Scientist: The target is a PA2169 family four-helix-bundle protein from Cytophagales: MKNTMEKAQSVLKRLIKLHYDRIEGYERAKDDTTDADLLALFSFYAQQSRQFRADLNAEIVKYGGELPSDNTFLGDIHKAWMDLKAAVTGKDRETVLSSCEFGEQTIVGSYEDALKFDDDDVRIPDALYAVLTNQLEELRAAKNRIAVLHAHAD

The starting design is an 88-residue minibinder: SKRLALQIEIIMTAKERGKKKLALILAETMYAAGIEAEENNPDDDAEKLDKDHAKIFLKRAEKIFKEKGIKDKVLKKLLKKLKKEIAQ

Structure prediction before any mutation:
């Protein structure tokens, strides 16, 4: 039980930080395009992460964890990555979508890792598993949508 | 930090030397390494996280250089410089 609570807190902290990055990533991507379809979609996905982050904040409080207020370490690296990518390739539709696709693969992978059962690993509570499974389903849909748009922008 | 600055320098130097695809892969590697560092050390202080991040980046960058046959001496010198900075 103690290890289950510690596992839940660790997973939630990591996923909340990734949602801070996803929000910033989509808000930054809106500045990198004038395409109306992308502006609308990126606004939707930024708001999706705000809702998911709020849901995860509610969960971490249940398990006695502290709310992450922002992400100074990973957030700084995320900002550097976005700056570097812009400096290397510019801001055309394909480049913007490629960046979003990598970001989506990253957060989907982190959810998948959080939900898999390794041999003898401590498991997260069933209620949290259900919350993350529902969020992962929506994140997979977002990843697939971005991947389709990226494939057509090549 | 000096370790992050060196990672950025490696990436930008790869771009400046005409290796645009390598620069993009290394930039993605930098972010992915940051995620792994936090996964491994969720409660560690900033200095330990920064050091572990650089270690993971270096290991992955060396593998990328080997797999892609990167022989550029300037880039290899920068990887060695990062390795020295990590050892401090």
């Amino acid at each position: 039980m103690k290890n289950t609570m510690e596992k839940a807190q660790s997973v939630l902290k990591r996923l909340i930080k990734l949602h801070y990055d996803r929000i910033e990533g989509y808000e930054r991507a809106k500045d990198d395009t004038t395409d109306a379809d992308l502006l609308a979609l990126f606004s939707f996905y930024a708001q999706q992460s705000r809702q998911f982050r709020a849901d995860l904040n509610a969960e971490i409080v249940k398990y006695g964890g502290e709310l992450p207020s922002d992400n100074t370490f990973l957030g700084d690296i995320h900002k550097a990555w976005m700056d570097l990518k812009a400096a290397v390739t510019g801001k055309d539709r394909e480049t913007v979508l490629s960046s979003c696709e990598f970001g989506e693969q990253t957060i989907v992978g982190s959810y998948e890792d959080a939900l898999k059962f390794d041999d003898d690993d401590v498991r997260i509570p069933d209620a949290l598993y259900a919350v993350l499974t529902n969020q992962l389903e929506e994140l997979r849909a977002a990843k697939n949508r971005i991947a389709v748009l990226h494939a057509h922008a090549d | 930090s000096k370790r992050l600055a060196l990672q950025i320098e490696i990436i930008m130097t790869a771009k400046e030397r005409g290796k645009k695809k390598l620069a993009l892969i290394l930039a993605e590697t930098m972010y992915a390494a940051g995620i792994e560092a936090e996964e491994n050390n969720p409660d560690d202080d900033a200095e330990k996280l920064d050091k572990d991040h650089a270690k993971i980046f270096l290991k992955r960058a060396e593998k990328i250089f080997k797999e892609k046959g990167i022989k550029d001496k300037v880039l290899k010198k920068l990887l060695k410089k990062l390795k020295k900075e990590i050892a401090q």

Where do they meet?

Colleague: On a helical face of the target, where Phe73, Leu74, Ile77, Trp81, Leu84 and Val88 form a hydrophobic strip, with charged residues such as Arg14, Lys17, Asp21, Lys85 and Asp113 nearby. The binder's helix 2 makes most of the contacts, flanked by helices 1 and 3. All structures and binding outcomes here are computed, not measured.

Scientist: The first round changes the binder's lysine 15 to valine and glutamate 38 to tryptophan. Lys15, in helix 1, touches target Val88; Glu38, in helix 2, meets target Phe73 and forms a salt bridge with Lys17. What would you expect?

Colleague: Probably weaker binding. Val15 keeps the contact, and Trp38 spreads over target Arg14, Lys17, Leu18, Phe73 and Leu74. That packing may not repay the lost salt bridge, though either mutation could be responsible.

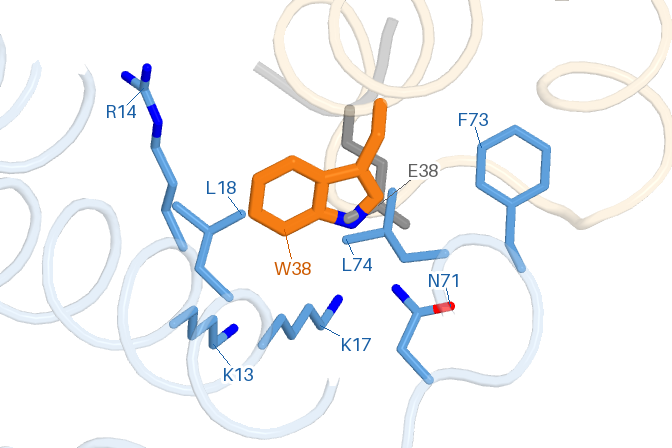
Glutamate 38 to tryptophan, with the old side chain gray, the new one orange, and target residues including Lys17 and Phe73 blue. These views use one predicted model apiece and draw its polar contacts as dashes; the text follows the consensus of the predictions, so the two can differ.

Scientist: Should tyrosine 31 to methionine with glutamate 38 to arginine go forward? Glu38 pairs with target Lys17, while Tyr31, in helix 2, hydrogen-bonds to target Asp21 amid Leu74, Ile77, His78, Trp81 and Thr106.

Colleague: No, the pair is predicted to undermine binding. Met31 still fits against target His78 and Trp81 but loses the hydrogen bond, and Arg38 touches only target Leu74. Both missing polar links could contribute.

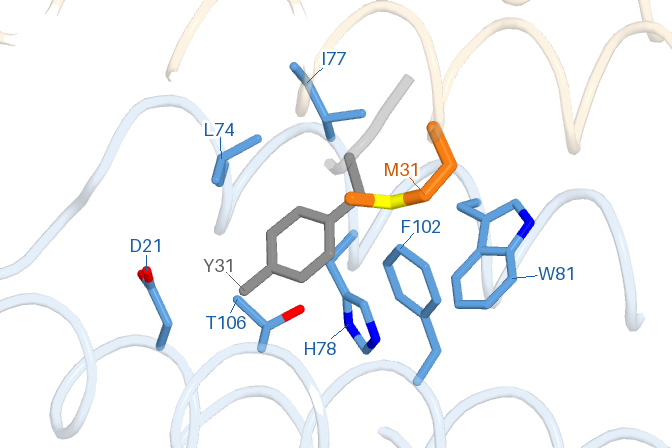
Tyrosine 31 to methionine, with target Asp21, His78 and Trp81.

Scientist: Binder Met12, in helix 1, rests on target Leu84 and Ala87. How does methionine 12 to phenylalanine compare with the current lead?

Colleague: It closely matches it in predicted affinity, so the starting design stays. Phe12 finds no steady contact with the target, which suggests that methionine's packing adds little.

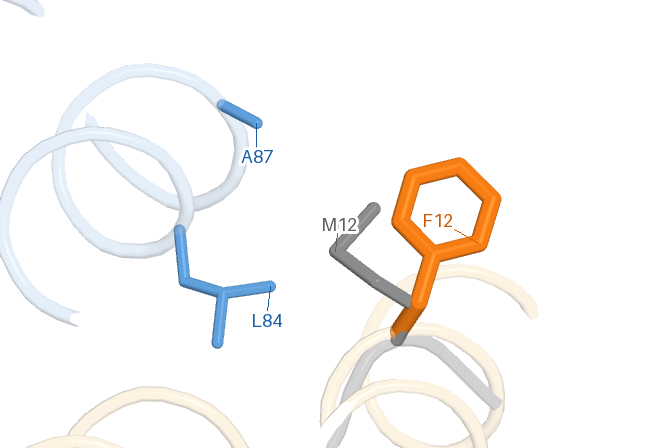
Methionine 12 to phenylalanine, with target Leu84 and Ala87.

Scientist: Binder Ile11, also in helix 1, touches target Leu84. Would leaving out isoleucine 11 to valine mean missing a better binder?

Colleague: No, modelled binding is about the same. Val11 still reaches Leu84, so isoleucine's extra carbon appears dispensable.

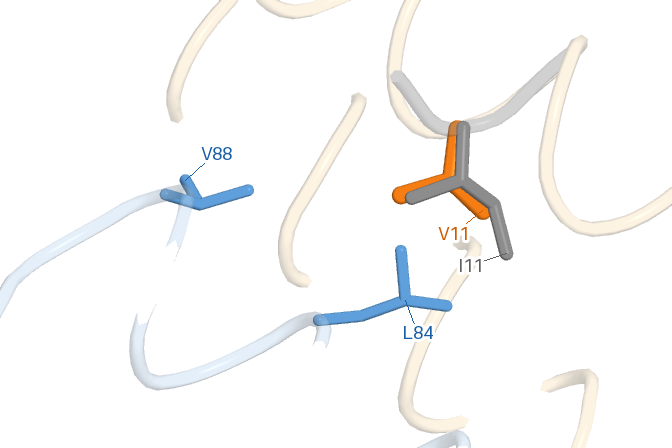
Isoleucine 11 to valine, with target Leu84 and Val88.

Scientist: In helix 2, binder Glu28 forms a salt bridge with target Lys85 and lies against Phe102. Does glutamate 28 to aspartate retain, exceed or fall short of the current lead's binding?

Colleague: It exceeds it in the predictions and becomes the current lead. Asp28 keeps both contacts and adds a hydrogen bond to target Trp81. The shorter side chain probably holds its carboxylate where it can serve both the lysine and the indole NH.

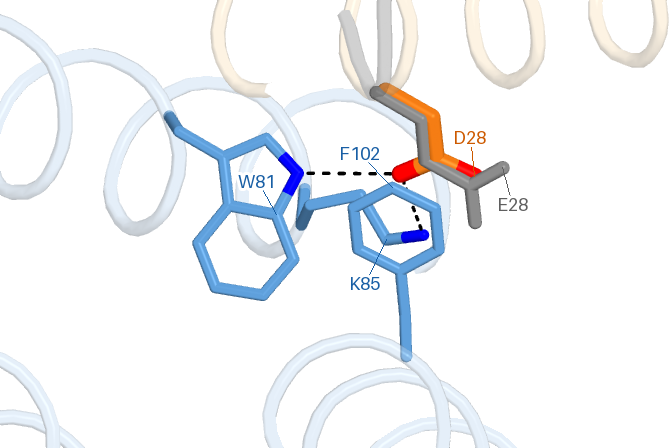
Glutamate 28 to aspartate, with target Trp81, Lys85 and Phe102.

Scientist: One helical turn away, binder Leu24 leans on target Lys85, Val88 and Thr89. Does leucine 24 to aspartate make it bind better?

Colleague: Yes, predicted binding goes up, and Asp24 joins Asp28 in the current lead. It gives up Val88, keeps Thr89 and forms its own salt bridge with Lys85. Another carboxylate beside that positive charge seems to be worth more than leucine's hydrophobic contact.

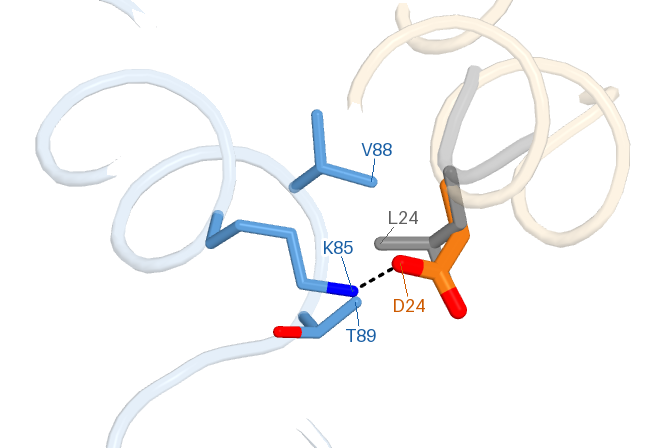
Leucine 24 to aspartate, with target Lys85, Val88 and Thr89.

Scientist: What would you expect from aspartate 24 to leucine with histidine 53 to alanine? Asp24 pairs with target Lys85, and His53, in helix 3, sits against target Phe73 and Ile77.

Colleague: I would expect weaker binding. Leu24 regains target Val88 but loses the salt bridge, and Ala53 only grazes Phe73. Undoing the previous round could explain the decline, so the histidine's share is unclear.

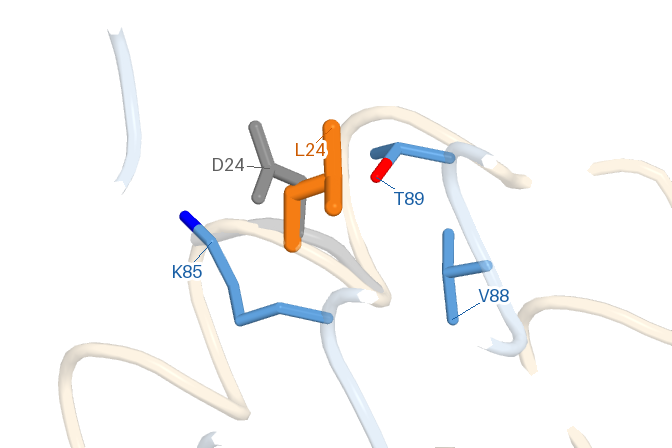
Aspartate 24 to leucine, with target Lys85, Val88 and Thr89.

Scientist: Should isoleucine 11 to threonine with aspartate 28 to alanine go forward? Ile11 touches target Leu84, and Asp28 engages target Trp81, Lys85 and Phe102.

Colleague: No, predicted binding is far worse. Thr11 still meets Leu84, but Ala28 merely brushes Trp81, and binder Tyr31 loses its hydrogen bond to target Asp21. Removing the carboxylate is a plausible cause, although this round cannot separate the mutations.

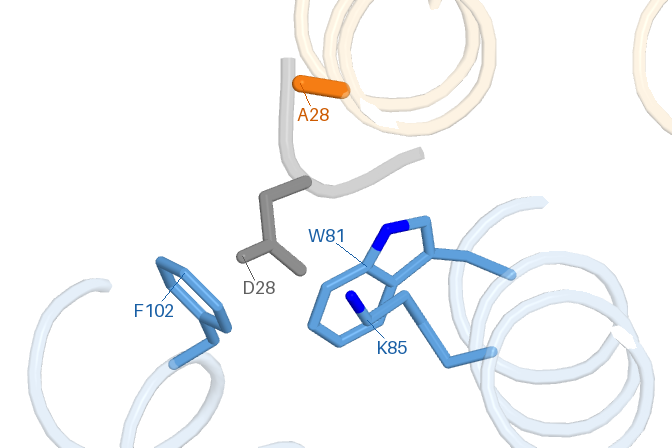
Aspartate 28 to alanine, with target Trp81, Lys85 and Phe102.

Scientist: How does aspartate 28 to serine alone compare with the current lead, given Asp28's bonds to target Trp81 and Lys85?

Colleague: It falls short in computed affinity. Ser28 keeps the contact with target Phe102 but makes neither bond. A small, neutral hydroxyl apparently cannot stand in for the carboxylate.

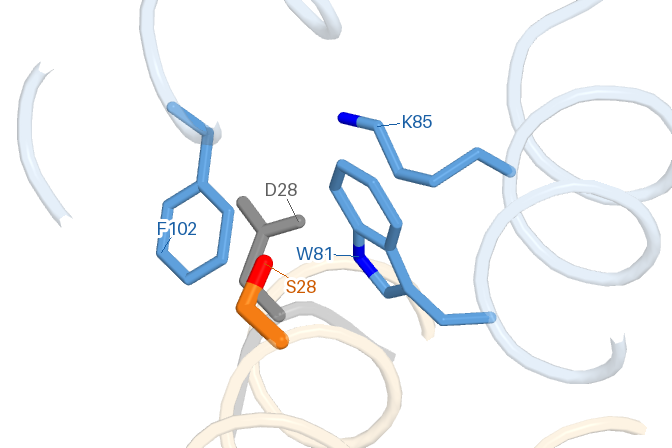
Aspartate 28 to serine, with target Trp81, Lys85 and Phe102.

Scientist: Next come lysine 15 to methionine and aspartate 28 to tyrosine. In the current lead, Lys15 touches target Ala87 and Val88 and hydrogen-bonds to Ala87's backbone, while Asp28 holds target Trp81 and Lys85. Would skipping this pair mean missing a better binder?

Colleague: No, predicted binding declines sharply. No reliable bound arrangement emerges, so there are no contacts to explain it. Tyrosine may crowd a spot suited to a small acid, but losing the lysine could matter too.

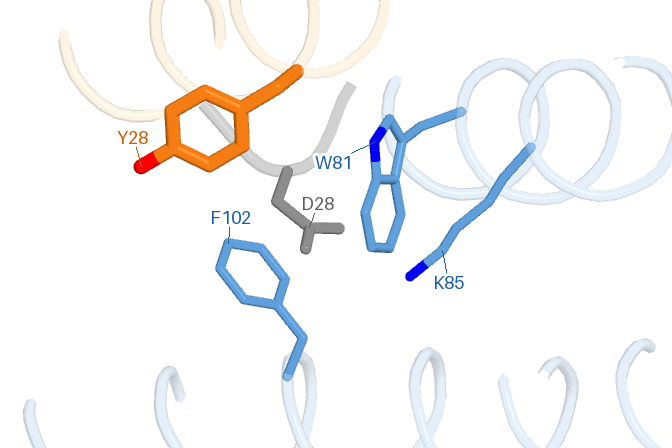
Aspartate 28 to tyrosine, with target Trp81, Lys85 and Phe102.

Scientist: Does methionine 12 to arginine, at the contact with target Leu84 and Ala87, retain, exceed or fall short of the current lead's binding?

Colleague: It is predicted to fall far short. Arg12 touches only Leu84, and the distant salt bridge between binder Glu39 and target Arg14 disappears. Since phenylalanine is tolerated without steady contact, lost packing is an unlikely cause. A positive charge beside this hydrophobic patch may shift how the binder sits.

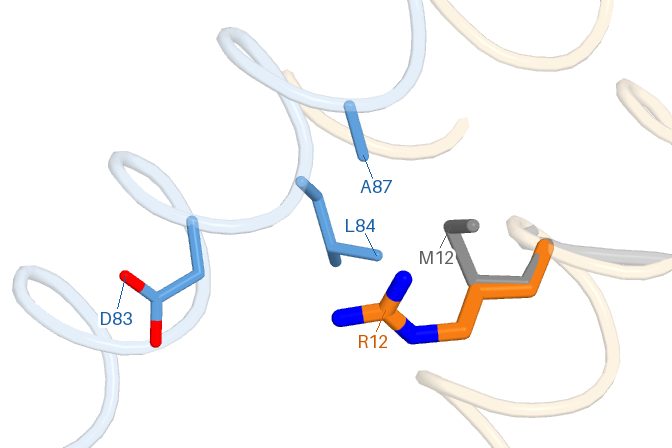
Methionine 12 to arginine, with the old binder laid onto the new pose beside target Asp83, Leu84 and Ala87.

Scientist: Does lysine 15 to leucine with glutamate 38 to tryptophan improve binding? Lys15 bonds to target Ala87's backbone, and Glu38 pairs with target Lys17.

Colleague: No, modelled binding is much worse. Leu15 touches target Val88, and Trp38 covers target Arg14, Lys17, Phe73 and Leu74, but both polar links are gone. Hydrophobic bulk again seems a poor substitute, with the blame unresolved.

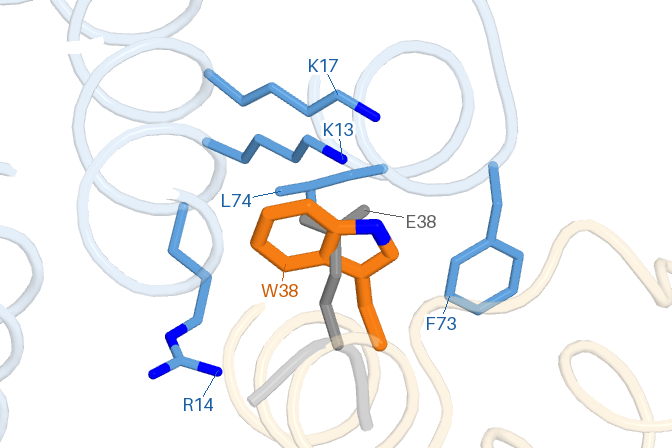
Glutamate 38 to tryptophan, with target Arg14, Lys17, Phe73 and Leu74.

Scientist: What would you expect from lysine 15 to isoleucine alone, where the lysine meets target Ala87 and Val88?

Colleague: Much weaker binding is expected. Ile15 touches both residues but has no side-chain donor for the backbone hydrogen bond, and nearby contacts slip, including binder Met12's with Ala87. That suggests lysine's amino group matters beyond its packing.

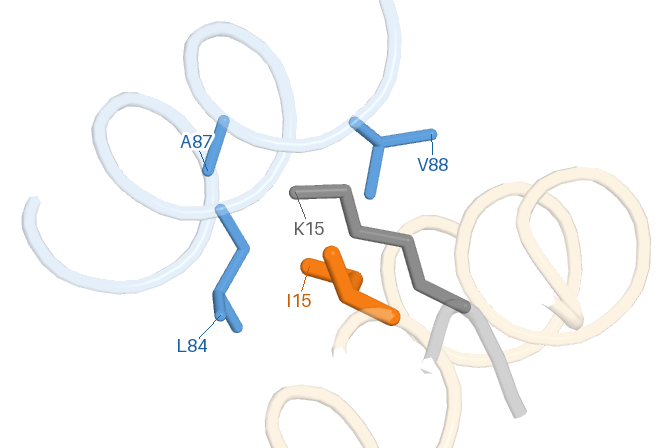
Lysine 15 to isoleucine, with target Leu84, Ala87 and Val88.

Scientist: Should alanine 27 to leucine with glutamate 38 to isoleucine go forward? Ala27, in helix 2, just skims target Trp81, Leu84 and Lys85, and Glu38 pairs with target Lys17.

Colleague: No, they are predicted to weaken binding. Leu27 presses against all three and target Val88, but binder Ile11 and Met12 lose hold of Leu84. Ile38 trades the salt bridge for contact with target Phe73. Leucine may wedge helix 1 away, though the lost charge could also be responsible.

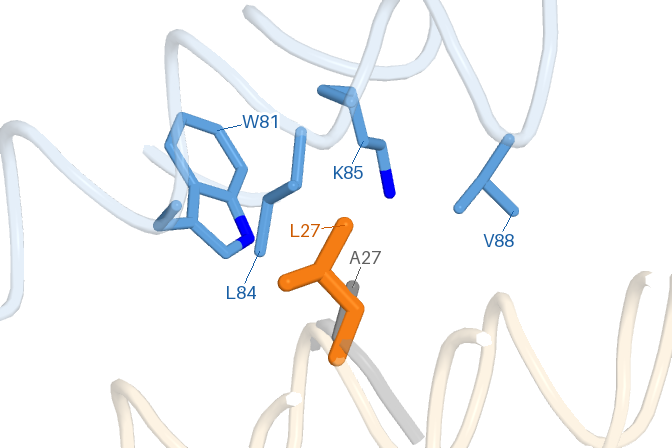
Alanine 27 to leucine, with target Trp81, Leu84, Lys85 and Val88.

Scientist: How does glutamate 38 to aspartate with glutamate 39 to lysine compare with the current lead? Glu38 pairs with target Lys17. Its helix 2 neighbor Glu39 pairs with target Arg14 but lies near the like-charged Asp113.

Colleague: It outperforms it in predicted affinity, and both mutations carry forward. Asp38 keeps the bridge to Lys17, while Lys39 still touches Arg14 and now pairs with Asp113. Binder Asp44, in a loop, gains a bridge to target Lys13. Turning repulsion into attraction plausibly helps, but neither mutation is tested alone.

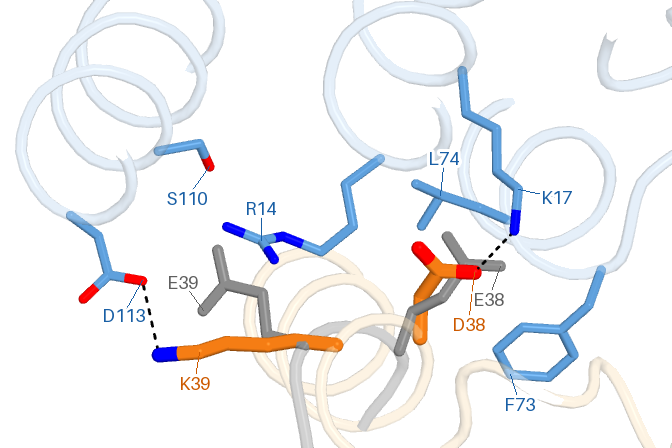
Glutamate 39 to lysine and glutamate 38 to aspartate, with target Arg14, Lys17 and Asp113.

Scientist: Binder Tyr31 hydrogen-bonds to target Asp21 and nestles among Leu74, His78 and Trp81. Would omitting tyrosine 31 to phenylalanine mean missing a better binder?

Colleague: No, computed binding drops steeply. Phe31 lies against target His78, Trp81, Phe102 and Thr106 but cannot bond to Asp21. Only the hydroxyl is removed, so that hydrogen bond is probably a major anchor.

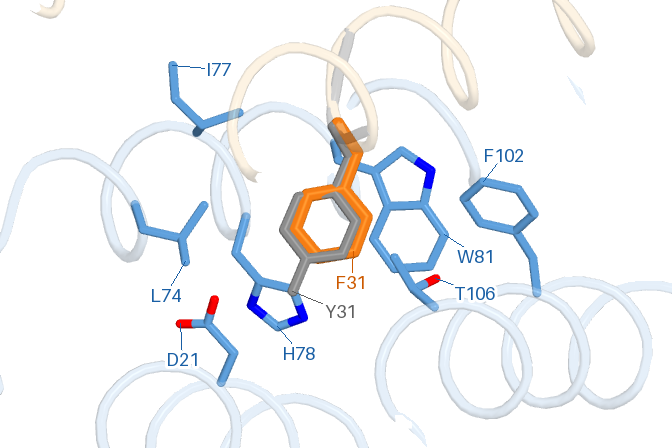
Tyrosine 31 to phenylalanine, with target Asp21, His78, Trp81 and Phe102.

Scientist: Binder Met30, in helix 2, spans target Ile77, Ala80, Trp81 and Leu84. Does methionine 30 to leucine retain, exceed or fall short of the current lead's binding?

Colleague: It is predicted to retain it, and Met30 stays. Leu30 reaches only Ile77 and Trp81, which appears to be enough hydrophobic cover.

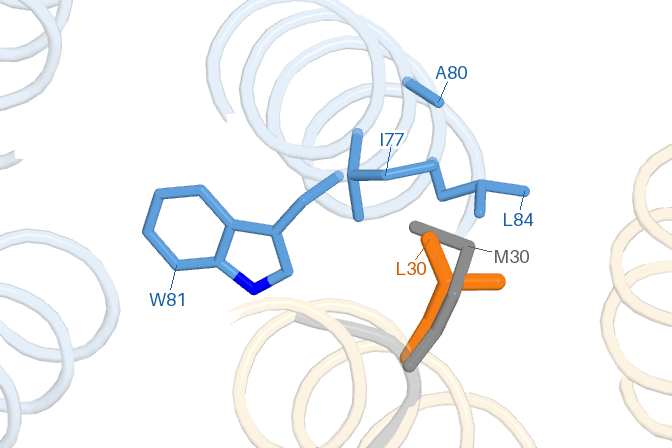
Methionine 30 to leucine, with target Ile77, Ala80, Trp81 and Leu84.

Scientist: Does methionine 12 to threonine improve binding, where methionine rests on target Leu84 and Ala87?

Colleague: No, predicted binding stays about the same. Thr12 hardly reaches Leu84, again suggesting that packing here contributes little.

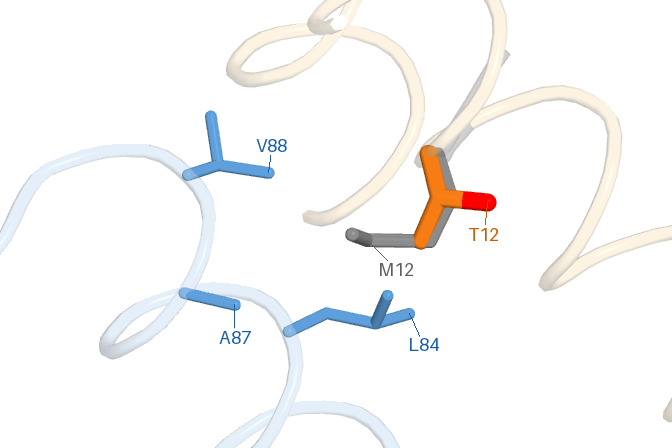
Methionine 12 to threonine, with target Leu84, Ala87 and Val88.

Scientist: Which design comes out best overall?

Colleague: The one combining leucine 24 to aspartate, glutamate 28 to aspartate, glutamate 38 to aspartate and glutamate 39 to lysine. It is predicted to bind far better than the start, with a confidently modelled interface: SKRLALQIEIIMTAKERGKKKLADILADTMYAAGIEADKNNPDDDAEKLDKDHAKIFLKRAEKIFKEKGIKDKVLKKLLKKLKKEIAQ

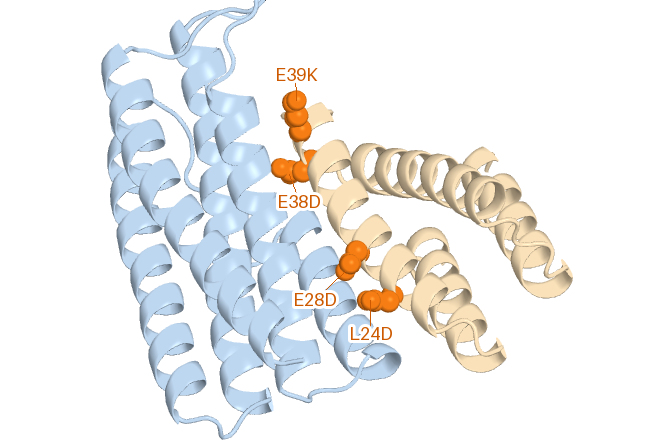
The whole final complex, with the target pale blue, the binder pale orange and side chains that differ from the start as orange spheres.

Scientist: So what does this target want from a binder?

Colleague: The predictions favor well-placed polar groups around a hydrophobic center. On the binder, that means tyrosine at 31 for target Asp21, lysine at 15 for target Ala87's backbone, and aspartates at 24 and 28 for target Lys85, with Asp28 also bonding to Trp81. Aspartate at 38 and lysine at 39 are favored together, complementing target Lys17 and Asp113.

The binder's hydrophobic contacts look more forgiving, accepting valine at 11, phenylalanine or threonine at 12, and leucine at 30. The predictions argue against arginine at 12 and, less certainly, extra bulk at 27. Above all, they disfavor giving up the polar bonds at 15, 28 and 31, even when the replacement still fits against the target.